# Editing a minibinder against L-threonylcarbamoyladenylate synthase

The target, L-threonylcarbamoyladenylate synthase from a Bacteroidales bacterium, has this sequence: MEKEILRCVDRLKKGEVILYPTDTIWGIGCNALNAKTIERIYNIKQRNESKSMLVLLDKAEKIPLYVKKIPLIAWDLITQTDRPTTFIYPTAQNLPKMIIPADGTIAIRITKNAFCKRLIQVLDAPLISTSANISGTTPPNTFNEISKEIIKQMDYIVPEKYADSTDYKPSRIIRFIDDYNFLIIRE

The starting binder, 87 residues long, is: DKEELAIRALLIAAFFAQKALKDSFEENGGDYDGLLEVAKVAKALFENTFEQLTEEFPEYKEKFEKFSNNIEFLDAFIELIEILKNQ

Modelled complex:
Amino acid sequence: MEKEILRCVDRLKKGEVILYPTDTIWGIGCNALNAKTIERIYNIKQRNESKSMLVLLDKAEKIPLYVKKIPLIAWDLITQTDRPTTFIYPTAQNLPKMIIPADGTIAIRITKNAFCKRLIQVLDAPLISTSANISGTTPPNTFNEISKEIIKQMDYIVPEKYADSTDYKPSRIIRFIDDYNFLIIRE
Amino acid sequence: DKEELAIRALLIAAFFAQKALKDSFEENGGDYDGLLEVAKVAKALFENTFEQLTEEFPEYKEKFEKFSNNIEFLDAFIELIEILKNQ
Repeated sequence: MEKEILRCVDRLKKGEVILYPTDTIWGIGCNALNAKTIERIYNIKQRNESKSMLVLLDKAEKIPLYVKKIPLIAWDLITQTDRPTTFIYPTAQNLPKMIIPADGTIAIRITKNAFCKRLIQVLDAPLISTSANISGTTPPNTFNEISKEIIKQMDYIVPEKYADSTDYKPSRIIRFIDDYNFLIIRE
Repeated sequence: DKEELAIRALLIAAFFAQKALKDSFEENGGDYDGLLEVAKVAKALFENTFEQLTEEFPEYKEKFEKFSNNIEFLDAFIELIEILKNQ
């Protein structure tokens, strides 16, 4: 695993686009601080910038780096997760403007996938994650469902053996409304 | 800390109320009577928790009231479902 991590980090630092397994479904990703590579991902997906792109972190303690005002209830809700959960935070910071919608929000998931956690830790930057499909089509659940059109546009493909074998369902999505209130957008 | 524990209990109630409704909608989609029952039970669960915590910790009542929007949408949802059910 460590040799694969170092190879992947080198590619991510060079601004390359990767296809990789997560704790939910396969994702297209890059270094989340690299605006040029993010723009390339929007083009690959044929997608408007306002569509959500998820940022993966390896641990919750890094959230303050990318969110100015963390809602008071955030830490309690993060600890209540029984499955992969994406939280939409207000007041994004230190991320490229193109992935921050007009309302200033940012979607973040703390990944539990061992490969992704280690990759983010060594990269020392957040990882872009979006489904491996053209925007408006059904997201693939497994590697074999990913179209050849998507595959040929990836600079690097992480070996399938690092995929989690148990949860192919998209994450729960929770939006913070204010310091005391939240809304489950998707179970 | 008693305040922290009370707030966590209120958040847990809010979370399970919202989750129960989402689960019912995904499982029972067009069953208005079922959705209405789940929504009313979810609302009652949160309100009972709020009342119990307010009785035990009246000094934190104003803080607990800040959490009311976690279930406020349930009133609008219940009203909408009752309208649709009667068509």

The binder's first and third helices meet a target helix carrying I73 and D76, and a stretch of strands and loops from R172 to E187. All structures and binding effects here are computed, and none is measured. Each mutant is compared with the working design, the best one so far.

## 1. What does F67→I do?

F67→I makes a poorer predicted binder. In the binder's third helix, F67 lies against target I73 and Y180, while isoleucine reaches only Y180. Two nearby backbone hydrogen bonds to target N181 also disappear, so the ring may help seat this helix.

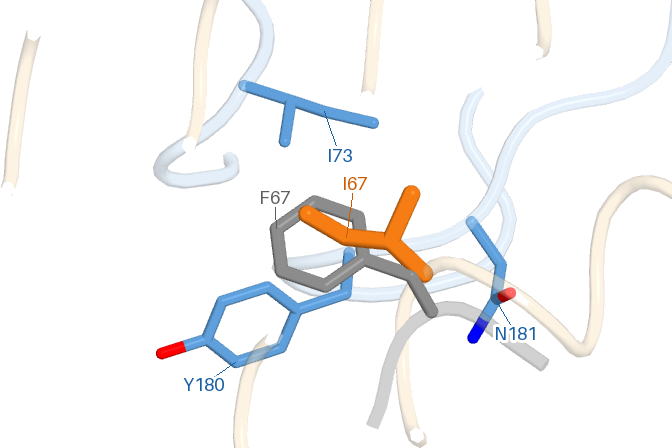
F67→I beside target I73, Y180 and N181, with the old side chain gray, the new one orange and the target's residues blue. The close-ups each come from a single predicted structure, whose polar contacts are dashed; the description keeps to bonds found in a majority of the models.

## 2. How do F67→L and N70→D fare together?

With F67→L and N70→D, the mutant is a far poorer predicted binder, with no reliable placement on the target. Binder N70 normally hydrogen-bonds to target N181 and the backbone of Y180 and F182. Aspartate lacks its hydrogen-donating amide, and leucine lacks F67's ring, so either could be responsible.

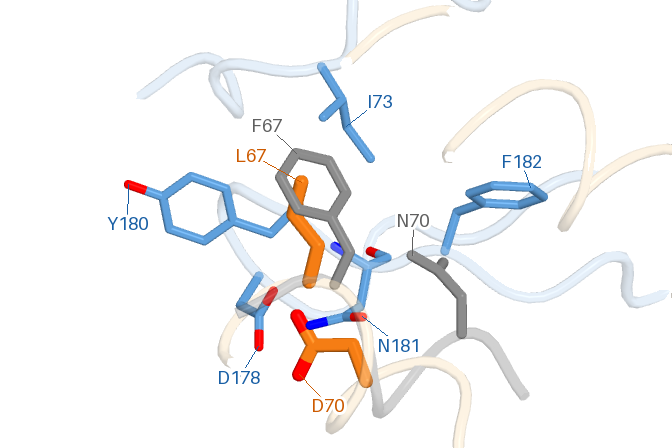
F67→L and N70→D overlaid on the working design's pose, near target I73, Y180, N181 and F182.

## 3. What follows from A14→K and K66→D?

A14→K with K66→D gives a far poorer predicted binder, whose position is uncertain. The binder's small A14 sits against target F182, and its K66 lies along Y180. Crowding at the first spot or charge reversal at the second could explain the result.

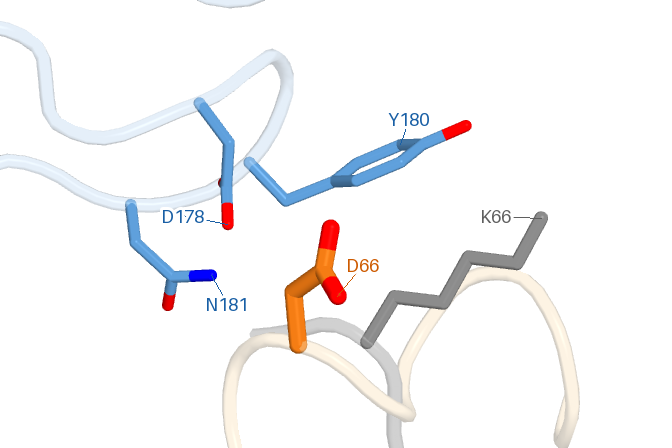
K66→D overlaid on the working design's pose, near target D178, Y180 and N181.

## 4. What about A14→D?

A14→D also yields a far poorer predicted binder, without a dependable pose. Alanine offers a methyl group to target F182. Like lysine, aspartate is larger and charged, and probably suits this nonpolar spot badly.

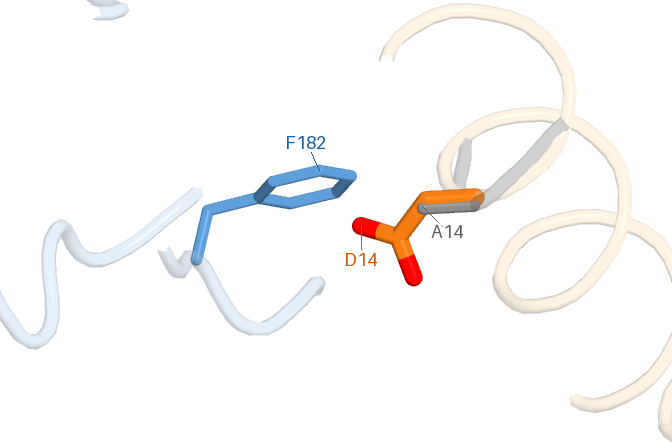
A14→D overlaid on the working design's pose, beside target F182.

## 5. How does K66→H compare?

The K66→H mutant is a poorer predicted binder. Histidine keeps both the packing on target Y180 and the backbone hydrogen bond to N181, so the contacts do not explain the decline.

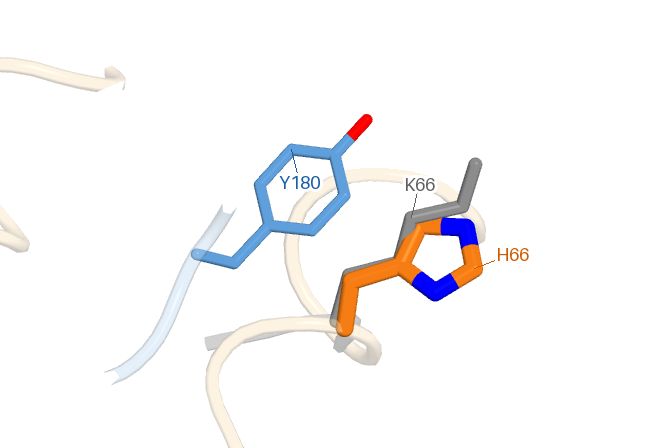
K66→H beside target Y180.

## 6. What happens with F15→R?

F15→R produces a far poorer predicted binder that finds no convincing position. From the binder's first helix, F15 rests on target R172, I174, F182 and I184. Arginine would bring positive charge into a largely nonpolar patch beside another arginine, a likely mismatch.

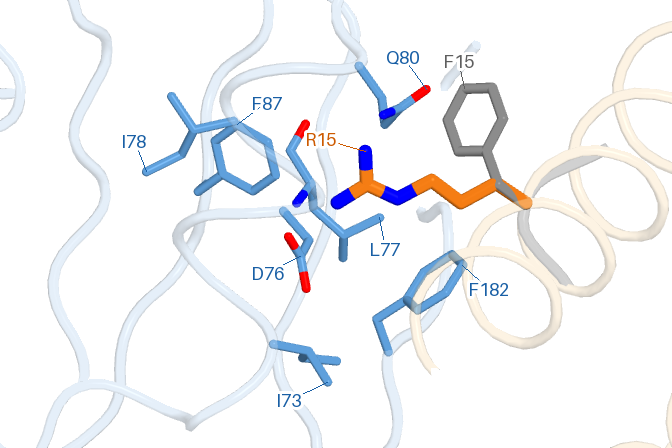
F15→R overlaid on the working design's pose, among target residues including L77, Q80 and F182.

## 7. Where do Q18→R and A42→T lead?

Q18→R and A42→T lead to a far poorer predicted binder with an unresolved pose. Binder Q18 lies along target F182, L183 and I184, hydrogen-bonding to the backbone of F182 and I184. A42, in the second helix, has no lasting target contact. Losing glutamine's amide is the likelier cause, though the edits are not separated.

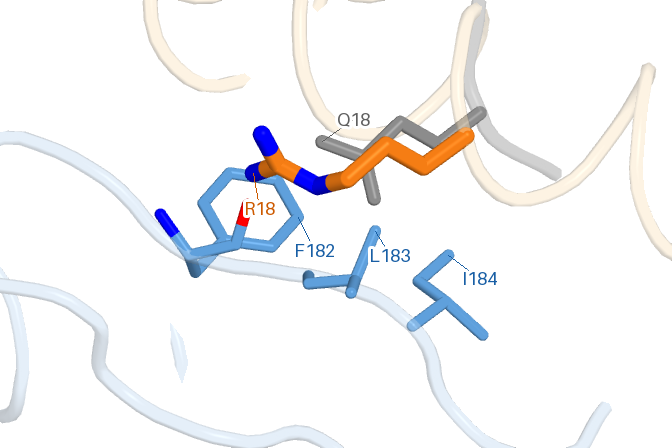
Q18→R overlaid on the working design's pose, along target F182, L183 and I184.

## 8. What is the effect of N70→S?

N70→S leaves a far poorer predicted binder. Serine only grazes target N181, and asparagine's hydrogen bonds to Y180, N181 and F182 are gone. Binder F67 also loses target I73. Since the aspartate mutant fares badly too, this position seems to need both asparagine's reach and its amide.

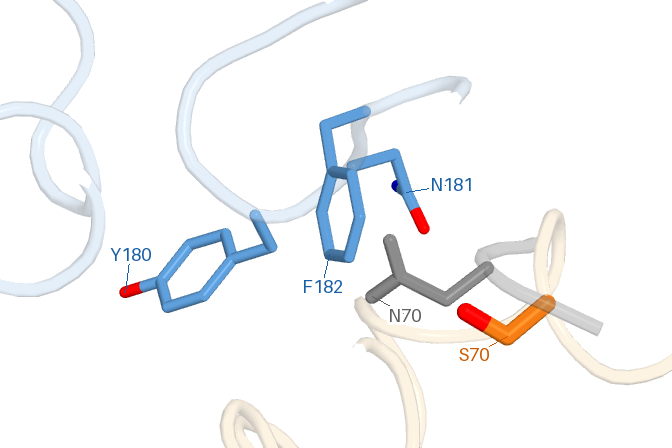
N70→S beside target Y180, N181 and F182.

## 9. How does L11→T turn out?

L11→T makes a better predicted binder and enters the working design. In the first helix, leucine touches target I73, D76 and F182, whereas threonine touches I73 and L77. Binder R8, F15 and F73 gain packing on target D76, L77 and I177 respectively, although N70 stops packing on F182. The smaller side chain may let its neighbors settle closer.

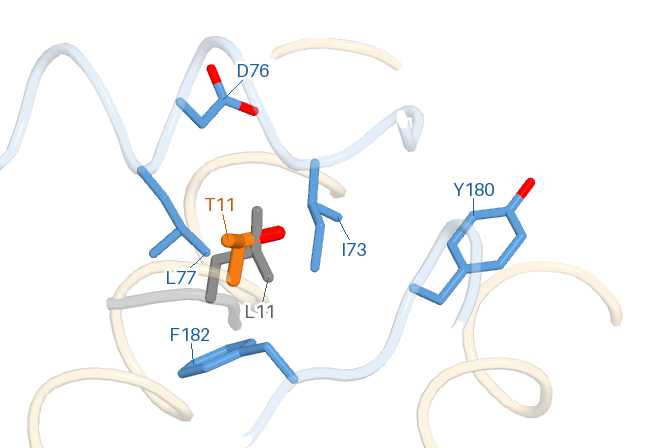
L11→T near target I73, D76, L77 and F182.

## 10. What do I12→S and F73→E bring?

Together, I12→S and F73→E give a far poorer predicted binder that cannot be placed with confidence. Binder I12 only brushes target Q80, but binder F73, in the third helix, covers target I177, F182 and L183. A carboxylate on that greasy surface is the more plausible cause, though I12→S may contribute.

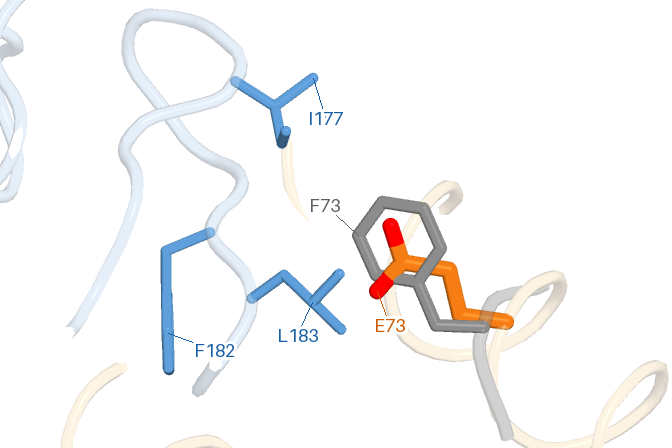
F73→E overlaid on the working design's pose, near target I177, F182 and L183.

## 11. What comes of F67→W?

The F67→W mutant is a far poorer predicted binder. Tryptophan stays against target Y180 and adds a hydrogen bond to its backbone but, like isoleucine, loses target I73. Phenylalanine's shape appears to span the two better than any replacement tried.

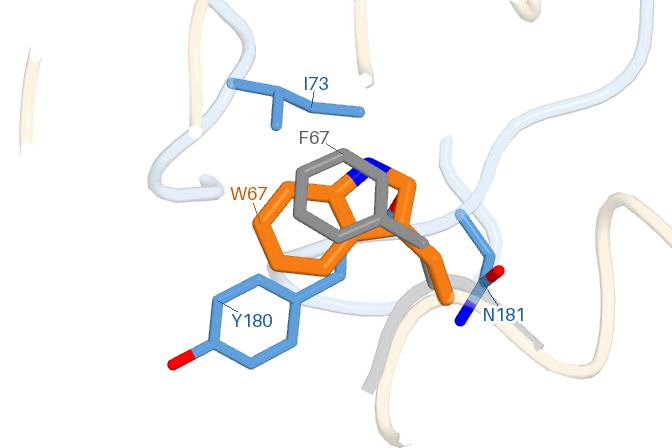
F67→W beside target I73, Y180 and N181.

## 12. What does D23→S change?

D23→S gives a better predicted binder and is carried forward. Binder D23, in the first helix, sits close to the equally negative target E187, while neutral serine makes only faint contact. Binder K19 loses its salt bridge to E187, but binder E26 now packs on that residue and hydrogen-bonds to its backbone. Relief of charge repulsion is a reasonable explanation.

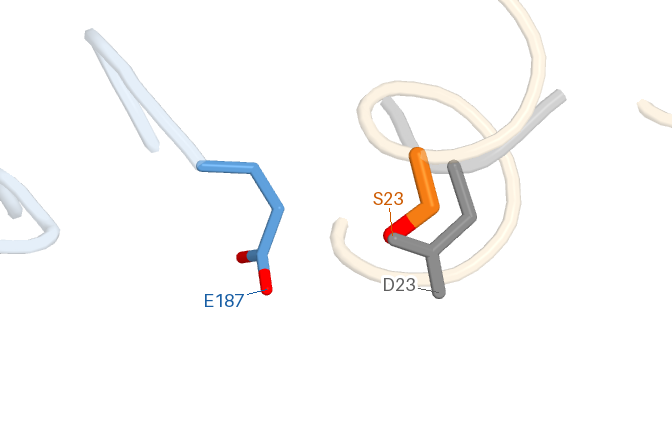
D23→S beside target E187.

## 13. How do E4→R and N69→K perform?

The mutant with E4→R and N69→K is a better predicted binder, and both edits join the working design. Binder position 4 has no persistent target contact before or after. In the third helix, K69 retains asparagine's packing and backbone hydrogen bond with target N181 and adds a salt bridge to D178. That pairing may help, but both edits make the binder more positive, and neither is tested alone.

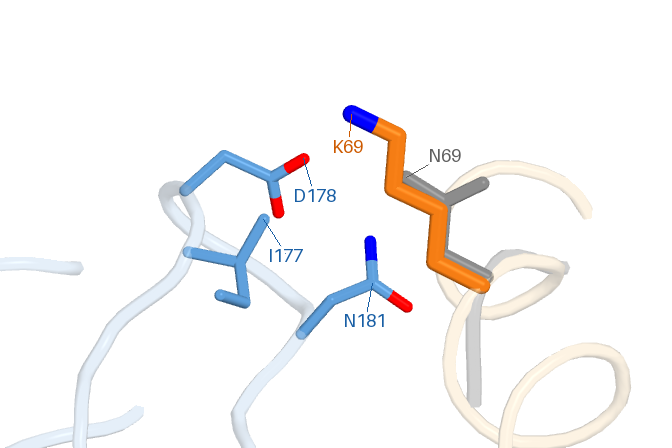
N69→K near target I177, D178 and N181.

## 14. What results from I12→L and F73→H?

I12→L with F73→H is a roughly equal predicted binder, and the working design stands. Leucine packs on target Q80, which isoleucine scarcely reaches. Histidine keeps target L183 but gives up I177 and F182. This mutant cannot show whether the edits offset each other or both matter little.

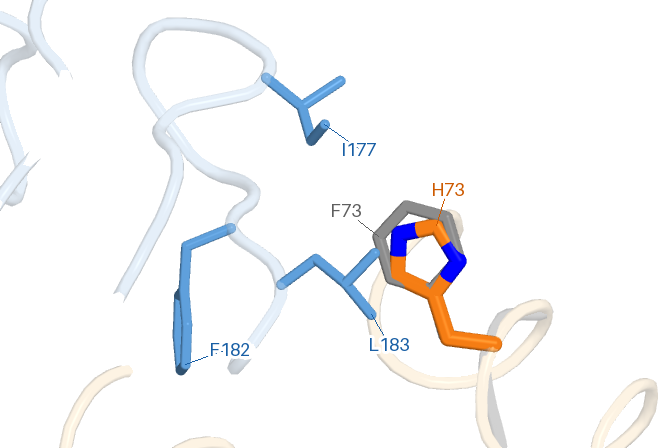
F73→H near target I177, F182 and L183.

## 15. And K22→A with F73→H?

K22→A with F73→H is a poorer predicted binder. In the first helix, binder K22 lies across target I184 and E187, while alanine reaches only E187. Histidine again touches just target L183, so both positions lose packing.

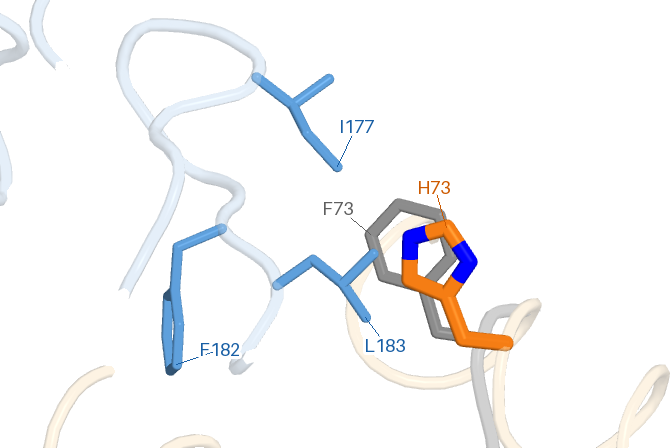
F73→H, from the mutant also carrying K22→A, near target I177, F182 and L183.

## 16. What does F73→H do alone?

F73→H alone is a comparable predicted binder and is not kept. It again holds target L183 while losing I177 and F182, and binder I12 and K22 pick up target Q80 and I185. This points to K22→A as the cost in the previous mutant, perhaps through lost packing on I184, and suggests I12→L adds little.

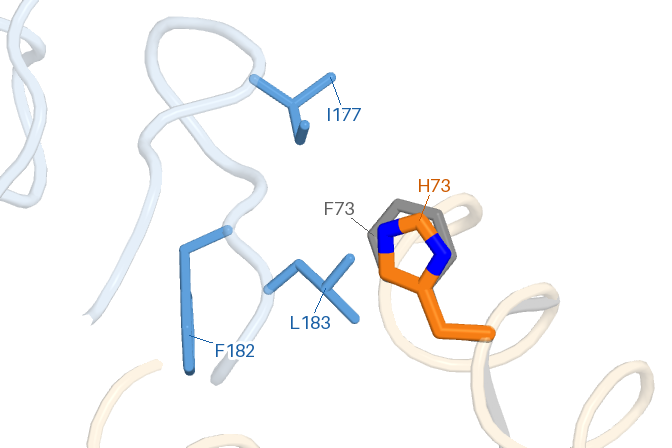
F73→H on its own, near target I177, F182 and L183.

## What does this target want from a binder?

The best design carries E4→R, L11→T, D23→S and N69→K. It is a far better predicted binder than the start, with a confidently modelled interface.

Its sequence is: DKERLAIRALTIAAFFAQKALKSSFEENGGDYDGLLEVAKVAKALFENTFEQLTEEFPEYKEKFEKFSKNIEFLDAFIELIEILKNQ

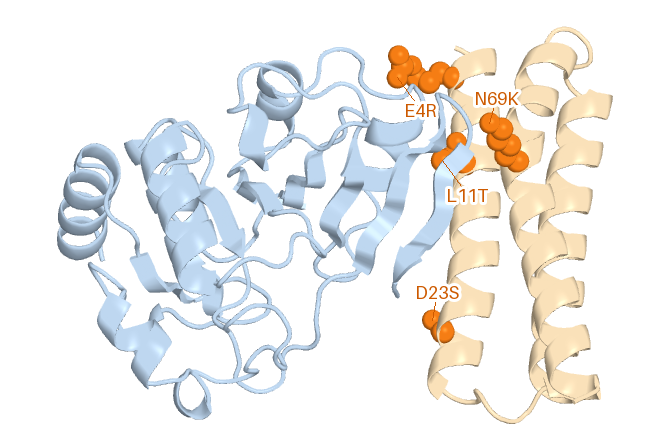
The final complex, with the target pale blue, the binder pale orange and side chains that differ from the start as orange spheres.

The predictions favor a nonpolar center around target F182, met by a small binder A14 and an aromatic F15. Binder F67 bridges target I73 and Y180, and threonine suits position 11 better than leucine. The binder's Q18 and N70 amides hydrogen-bond to the target backbone between Y180 and I184, with the evidence clearest for N70.

Around this center, the predictions favor lysine at binder positions 22 and 66, neutral serine at 23 facing target E187, and probably lysine at 69 facing D178. Binder position 73 accepts phenylalanine or histidine. They argue against charge at binder positions 14 and 15, and probably 73, and against resizing F67, shortening N70 or placing an acid at 23.